# Editing a minibinder against a DUF1896 domain protein

The target is a DUF1896 domain-containing protein from Bacteroidota, and the sequence here may cover just one domain of it.

Target sequence: MQQILREKLWDYIVSHNPELILGLQDEFSVKSYLTEKVSAVSQLIEAMKAERKPPYIIEEACLQAMTAELRPSRFLYIREIFEEEFPVQFEALQESGTLTYEIINLIRECQPLFGELGFRENGEYGFLRYAVIAQIDEYLK

Starting binder, 65 residues: DDDDDDEDDEGLSPSERRKRRRMKRALPIALFIHSVLISLFGPNAFPDLIQEFKSFLPAYLKVNN

The predicted pose of the binder on its target:
Amino acid sequence: MQQILREKLWDYIVSHNPELILGLQDEFSVKSYLTEKVSAVSQLIEAMKAERKPPYIIEEACLQAMTAELRPSRFLYIREIFEEEFPVQFEALQESGTLTYEIINLIRECQPLFGELGFRENGEYGFLRYAVIAQIDEYLK
Amino acid sequence: DDDDDDEDDEGLSPSERRKRRRMKRALPIALFIHSVLISLFGPNAFPDLIQEFKSFLPAYLKVNN
Repeated sequence: MQQILREKLWDYIVSHNPELILGLQDEFSVKSYLTEKVSAVSQLIEAMKAERKPPYIIEEACLQAMTAELRPSRFLYIREIFEEEFPVQFEALQESGTLTYEIINLIRECQPLFGELGFRENGEYGFLRYAVIAQIDEYLK
Repeated sequence: DDDDDDEDDEGLSPSERRKRRRMKRALPIALFIHSVLISLFGPNAFPDLIQEFKSFLPAYLKVNN
């Protein structure tokens, strides 16, 4: 279960919050983060095993618990706008294999916008969307 | 930002300079993520990410050579 959860957490982070990997700065810190988050759900795993839950249900519950602090995703928000508003450039970056890395750079440039305009599950995003579109456009110039 | 754009390459179009600059910023990110992946999980655990890096490096070298 432990190795499966580390792999699932890695896959989730790369897909939803790859900038976190950069923020951890080195391989040891990444390994420590994954190991610590998986360790933190050990009691949940044992409780659900005692309830005889099937493994895939336990894994999903653990993944939701380990990733709660990572939502909402700034990476996916920017990625979605990029795909919707700049589809030609989006496809080109996907084909060259650079899309993930360029969006990570964009997150740094959008960081003041998320703080100033807010980025929460309950938030109104109208002005934020405009600002992100403008930031992507400037980045691509 | 403007000074960096002008100083990077004299013979490149504005479009080519922007692409080169973006690729230069992307390379250390790609190298770090890829190296962590291989170290923690081995080269076969996430083949789509490995393929992404294999596509990136030749594209980077074309733009920056």

All structures and outcomes here are computed predictions, untested by experiment.

The site is mostly helical. On one side, target Trp10 lies among aliphatic and charged neighbors, including Asp11, Val14, Leu22, Glu27 and Val30. The other side centers on target Gly97, Thr98, Tyr101 and Glu102. The binder meets this surface with two helices and their connecting loop. Each round edits the reference, meaning the best binder so far.

## The first helix and its neighbors

Round 1. I29Q/S39A, predicted binding outlook: likely positive. In the first helix, binder Gln29 keeps isoleucine's contacts with target Leu22 and Tyr101, trading Ile104 for a hydrogen bond to Asn105. Binder Ala39 still touches target Glu27, without serine's hydrogen bond. An amide may suit the partly polar surroundings of position 29, but neither edit is isolated. Both carry forward.

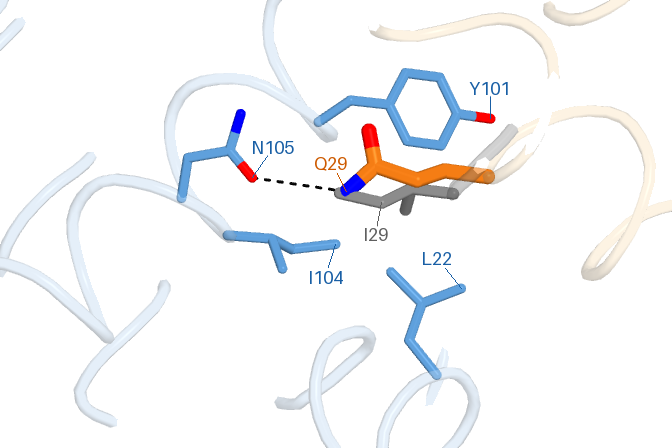
I29Q, with the old side chain gray, the new one orange, and target Leu22, Tyr101, Ile104 and Asn105 blue. Throughout, dashed lines are the polar contacts of just the one model drawn; the text counts only contacts that most of the models share.

Round 2. Entry — M23S/F56L, binder against the target: a large predicted regression from the reference. Binder Met23, in the first helix, rests on target Thr98, and binder Phe56, in the second, on target Gly97. Shrinking both may leave this patch poorly covered, though the variant cannot be placed reliably. Neither edit is kept.

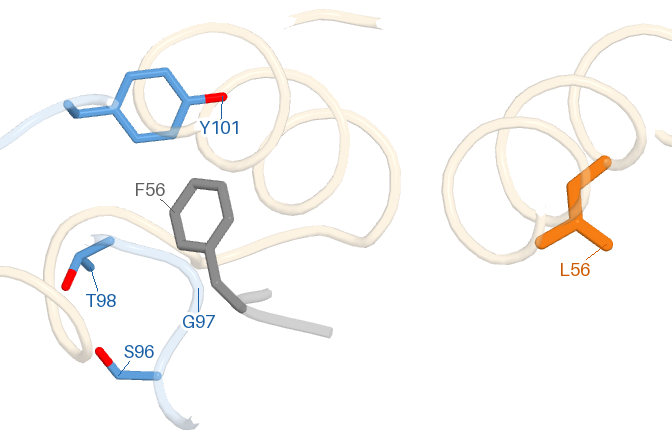
F56L, with the variant laid onto the reference pose, near target Ser96, Gly97, Thr98 and Tyr101.

Round 3. If I had to sum up the prediction for R25K/D48N, it would be much worse. In the reference, binder Arg25 forms a salt bridge with target Glu102, while binder Asp48, in the second helix, has no lasting partner. The variant's placement is uncertain, and the contacts do not explain why such mild edits cost so much. Both are dropped.

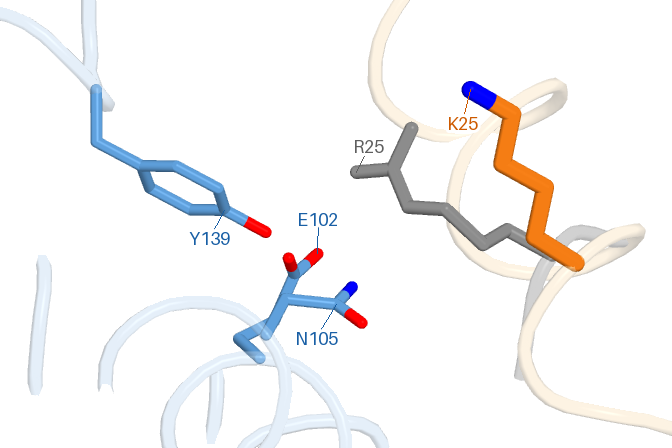
R25K beside target Glu102, Asn105 and Tyr139.

Round 4. Relative to the reference, F32H/L37Y is predicted to strongly disfavor complex formation. In the first helix, binder Phe32 spans target Ile21, Leu22, Gln25 and Asp26, and binder Leu37 meets target Trp10. No dependable arrangement emerges for the variant. Histidine may be too polar for the first patch, or tyrosine too bulky for the second. The reference stands.

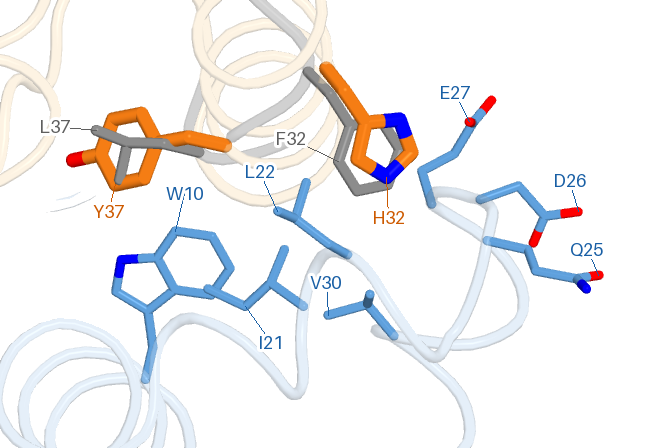
F32H/L37Y among target Trp10, Ile21, Leu22, Gln25 and Asp26.

## Around target Trp10

Round 5. R25D/F46Y, predicted binding outlook: strongly negative. Binder Arg25 pairs with target Glu102, and binder Phe46, in the loop, lies against target Glu7, Trp10 and Asp11. The variant has no trustworthy bound position, so I cannot separate the charge reversal from the added hydroxyl. Neither is retained.

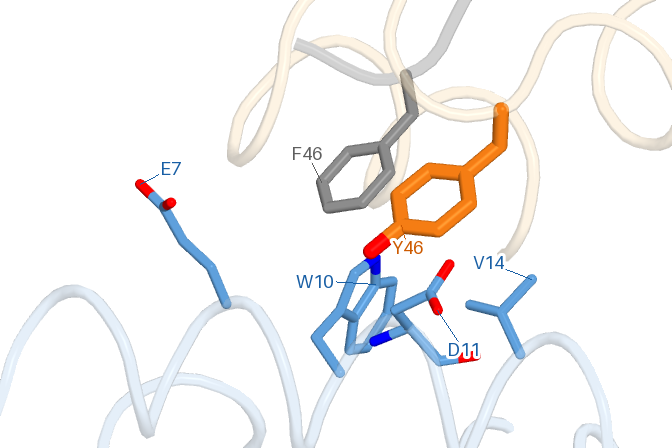
F46Y beside target Glu7, Trp10, Asp11 and Val14.

Round 6. Entry — L37A/S55N: a predicted improvement on the reference. Binder Ala37 touches target Trp10, as leucine did, while second-helix position 55 has no stable contact before or after. Binder Leu49 loses target Val14. A smaller residue may accommodate the tryptophan more easily, though the contacts do not settle the cause. Both edits enter the reference.

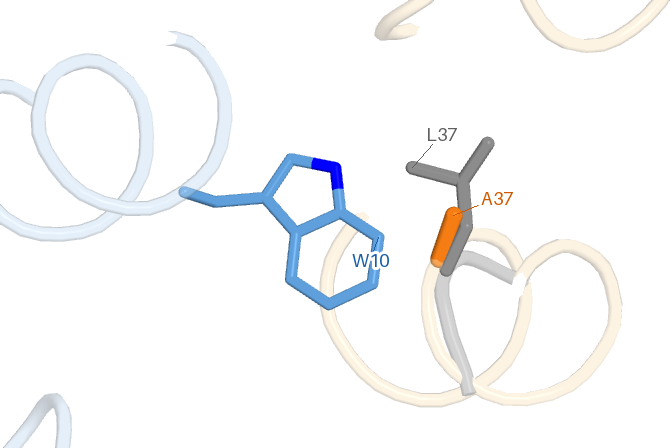
L37A beside target Trp10.

Round 7. In a word, the prediction for D2T/L49Y is worse. Binder position 2, in the N-terminal tail, makes no lasting contact either way. In the second helix, binder Leu49 touches target Trp10, whereas its tyrosine replacement meets target Val14. The larger ring may fit less well beside the tryptophan. The reference is unchanged.

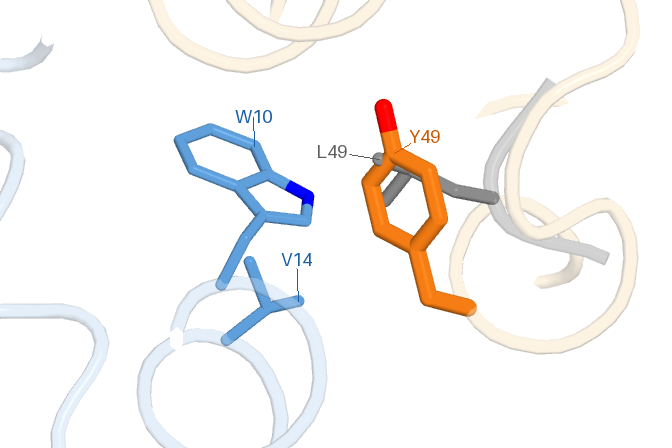
L49Y with target Trp10 and Val14.

Round 8. Relative to the reference, F46Y/F56I seems to disfavor the modelled complex. Binder Tyr46 keeps target Trp10 and Asp11, but exchanges packing against Glu7 for a hydrogen bond to its backbone. Binder Ile56 keeps target Gly97 and swaps Thr98 for Tyr101. Phenylalanine may fit one or both sites better, despite the new bond. Both edits are discarded.

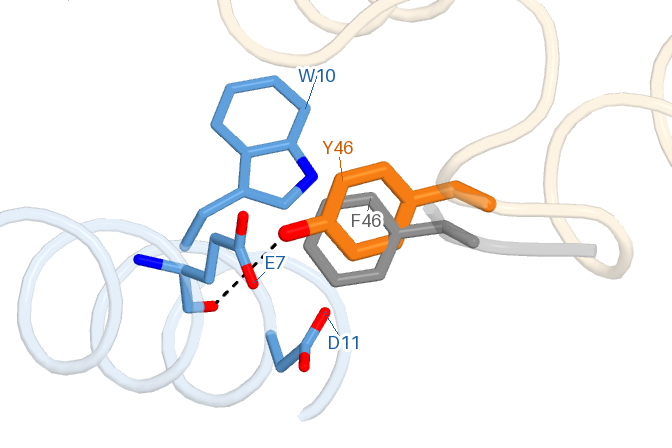
F46Y with target Glu7, Trp10 and Asp11.

## Along the first helix

Round 9. L40N/F56W, computed binding outlook: strongly negative. Binder Leu40 lies along target Lys31, while asparagine instead hydrogen-bonds to target Arg6. Binder Trp56 loses phenylalanine's hold on target Gly97 and Thr98 and finds no steady substitute. One polar bond probably cannot repay lost packing on both helices. The reference stays.

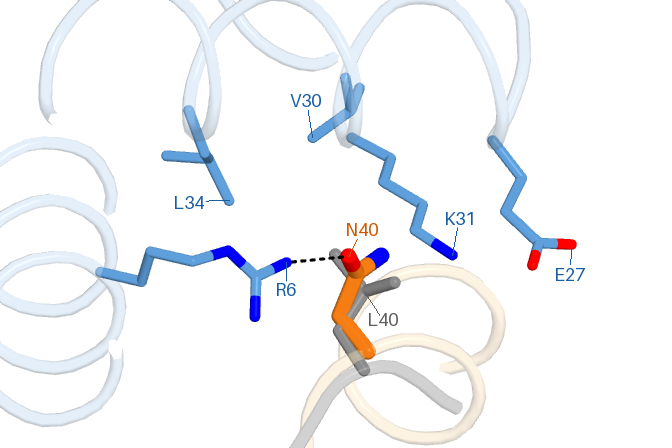
L40N near target Arg6, Glu27, Val30, Lys31 and Leu34.

Round 10. Entry — R25F/L40I: a predicted regression from the reference. Binder Phe25 gives up arginine's salt bridge to target Glu102 and hydrogen bond to Tyr139, and only grazes Asn105. Binder Ile40 adds target Glu27 and Val30 to the existing Lys31 contact. Reaching more neighbors does not guarantee a better design, and neither edit is kept.

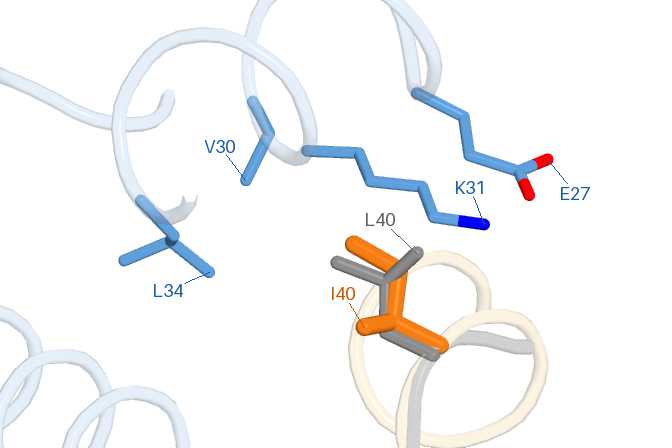
L40I near target Glu27, Val30, Lys31 and Leu34.

Round 11. Summed up briefly, V36Y/F41E is predicted to be far worse. Binder Val36 nestles among target Trp10, Glu27 and Val30, and binder Phe41 among target Arg6, Glu7, Trp10 and Leu34. The variant finds no convincing placement. Tyrosine may crowd the first site, while glutamate would replace a nonpolar ring with a charge near target Glu7. Both are dropped.

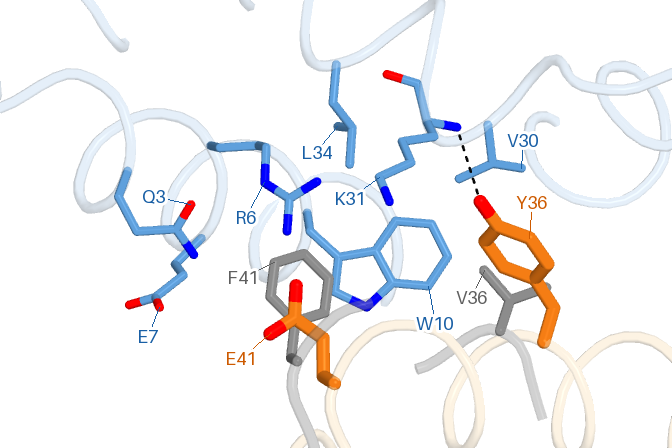
V36Y/F41E among target Arg6, Glu7, Trp10, Val30 and Leu34.

Round 12. Relative to the reference, R25E/V36S seems to leave predicted complex formation about the same. Binder Glu25 loses the links to target Glu102 and Tyr139, merely brushing Asn105 and Arg108. Binder Ser36 retains only target Trp10. Meanwhile, binder Leu40 gains target Val30, and binder Phe56 gains a backbone hydrogen bond to target Ser96, which may compensate. The arginine's salt bridge looks dispensable, but the reference stays.

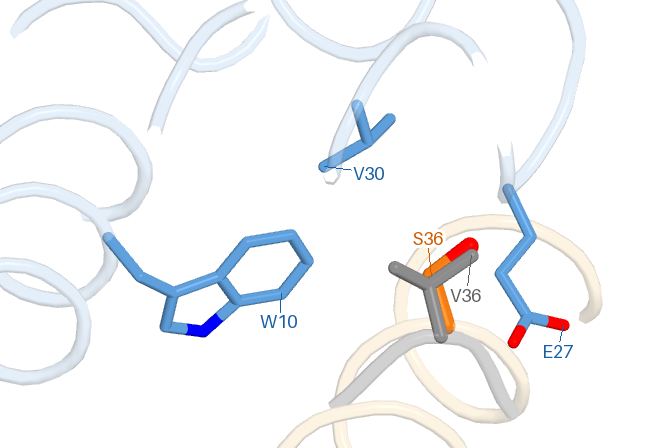
V36S with target Trp10, Glu27 and Val30.

Round 13. Q29L/F41Q, expected binding outlook: strongly negative. Binder Gln29 now touches target Leu22 and Tyr101, and binder Phe41 covers the patch around target Trp10 and Leu34. The variant's contacts cannot be read with confidence. Glutamine is uncharged, so losing the phenyl ring may be costly in itself, although Q29L could contribute. Neither edit carries forward.

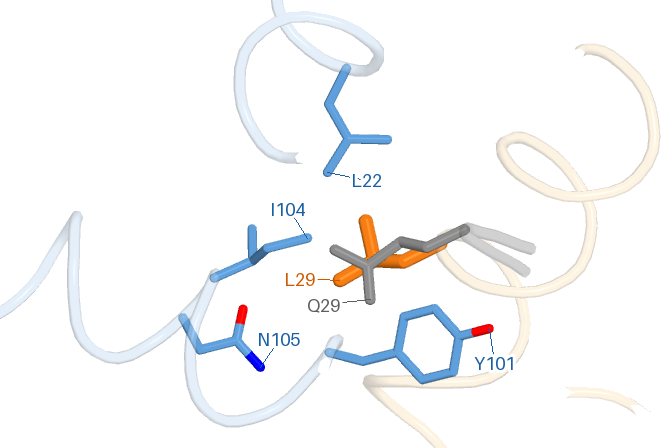
Q29L near target Leu22, Tyr101, Ile104 and Asn105.

Round 14. Entry — A30I/F41H: a large computed regression. Binder Ala30 sits against target Tyr101, where isoleucine may lack room. Histidine keeps a ring at binder position 41, but may be too small or polar for target Trp10 and Leu34. Without a reliable complex, both explanations remain inferences. The reference holds.

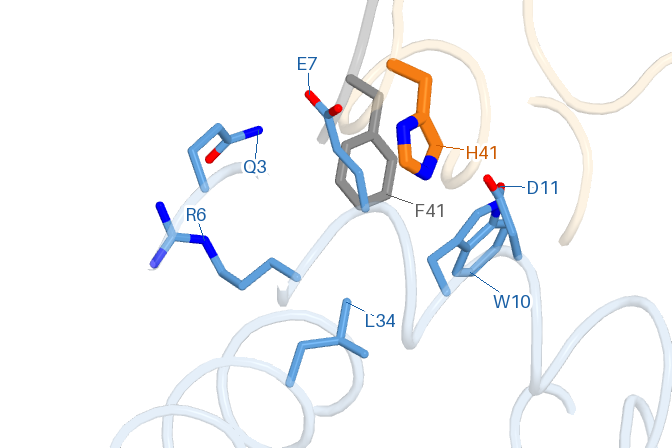
F41H near target Arg6, Glu7, Trp10 and Leu34.

## The target Tyr101 and Trp10 patches

Round 15. If I had to give the prediction for A26M/L61N one word, it would be better. In the first helix, binder Met26 keeps alanine's contact with target Tyr101 and extends to Glu102. Second-helix position 61 has no steady partner in either form. Binder Glu52 gains a hydrogen bond to target Tyr101, while binder Arg25 loses target Glu102 and Tyr139. Methionine's reach plausibly helps, though it is not tested alone. Both edits are adopted.

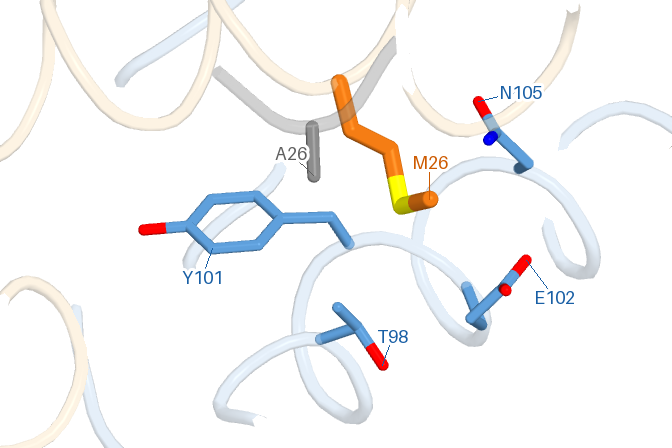
A26M with target Thr98, Tyr101, Glu102 and Asn105.

Round 16. Relative to the reference, F32M/F46I is expected to strongly disfavor complex formation. Binder Met32 retains target Ile21, Gln25 and Asp26 but loses Leu22 and Val30. Binder Ile46 no longer holds target Glu7, Trp10 or Asp11. Broad, flat rings apparently cover these surfaces better than aliphatic chains do. Neither edit is kept.

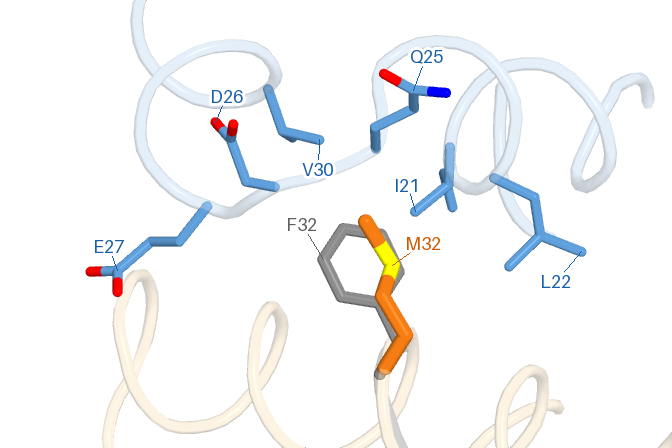
F32M among target Ile21, Leu22, Gln25, Asp26 and Val30.

Round 17. F46H/F56Y, modelled binding outlook: strongly negative. Binder His46 touches target Asp11 and Val14, having left Glu7 and Trp10. Binder Tyr56 keeps target Gly97 and Thr98 but loses Tyr101. Binder Ile33 also parts from target Trp10, so poorer coverage of the two target aromatics may explain the decline. The reference stands.

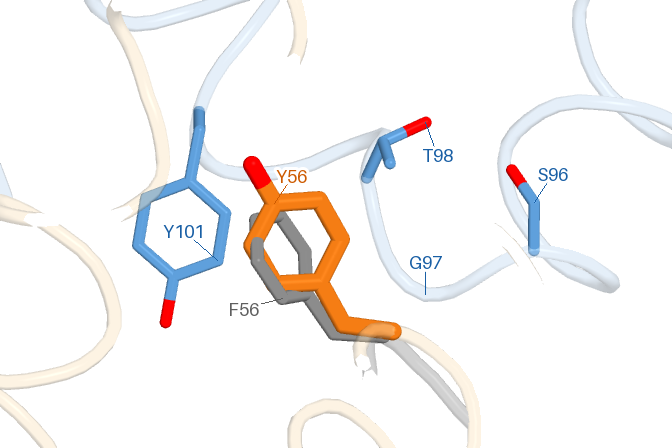
F56Y with target Ser96, Gly97, Thr98 and Tyr101.

Round 18. Entry — A30E/F41K: a large predicted regression from the reference. Binder Ala30 faces target Tyr101, and binder Phe41 faces target Trp10 and its neighbors. The variant settles into no credible complex. Burying charges at these packing positions is probably costly, and both edits are discarded.

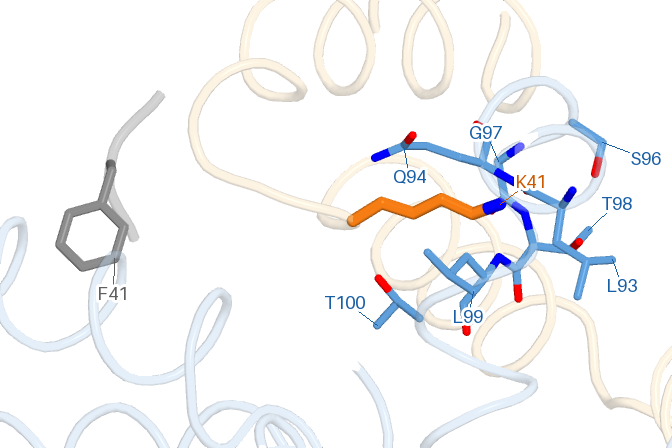
F41K, with the variant laid onto the reference pose and target Leu93, Gln94 and Ser96 through Thr100 drawn.

Round 19. Put in one word, the prediction for L49Q/N64M is better. Binder Leu49 by now only skims target Trp10 and Val14. Its glutamine replacement hydrogen-bonds to target Trp10 and Asp11 while resting against Val14. Binder position 64, late in the second helix, has no stable contact either way. An amide able to both donate and accept hydrogen bonds seems suited here, although the edits are not separated. Both carry forward.

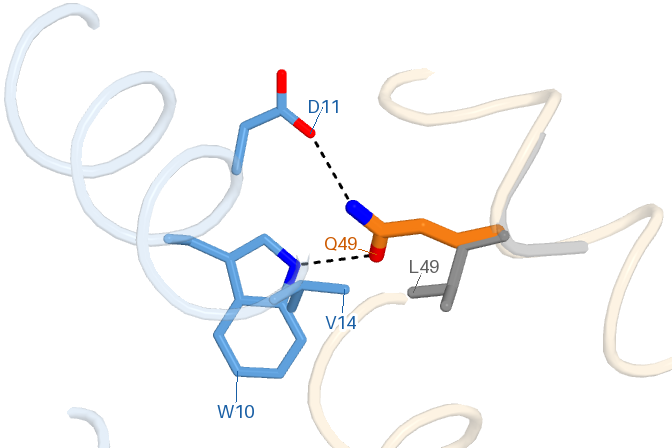
L49Q with target Trp10, Asp11 and Val14.

## The whole interface

The best design is the round 19 binder, carrying A26M/I29Q/L37A/S39A/L49Q/S55N/L61N/N64M. It is predicted to be far better than the start, with a confidently modelled interface.

Final sequence: DDDDDDEDDEGLSPSERRKRRRMKRMLPQALFIHSVAIALFGPNAFPDQIQEFKNFLPAYNKVMN

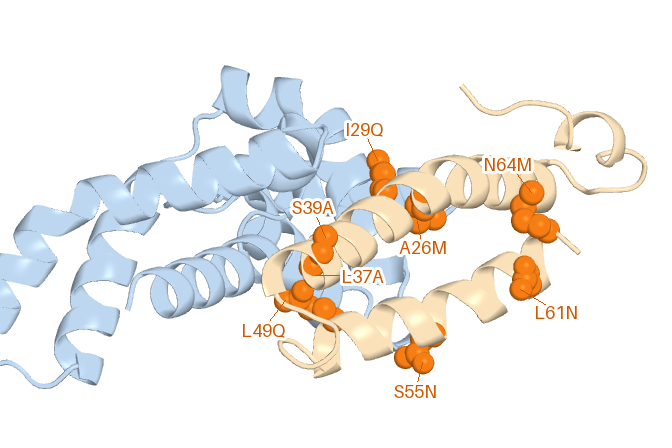
The final complex, with the target pale blue, the binder pale orange and side chains that differ from the start as orange spheres.

The predictions favor a binder that covers target Trp10 and Tyr101 and their surroundings with nonpolar side chains. Binder Phe41 and Phe46 flank target Trp10, binder Phe32 covers the patch around target Leu22, and binder Phe56 lies across target Gly97, Thr98 and Tyr101. Every variant replacing one of these phenylalanines fares worse, although each carries two edits. Binder Met23, Ile33, Val36 and Leu40 fill out the surface, and binder Arg22 keeps a salt bridge to target Glu102.

Close against the target's rings, the predictions favor alanine at binder positions 30 and 37, with room for methionine at 26. At partly polar spots they favor glutamine: binder Gln49 bonds to target Trp10 and Asp11, while binder Gln29 lies against target Leu22 and Tyr101, though its early hydrogen bond does not persist. Binder position 25 gives mixed evidence and ends near the like charge of target Arg108, so it offers no firm rule.

The changes to avoid, by these predictions, are polar or charged residues at binder position 41, added bulk at 30 or 37, and substitutes for the four phenylalanines, even aromatic ones. New hydrogen bonds appear to help only when the surrounding packing is preserved.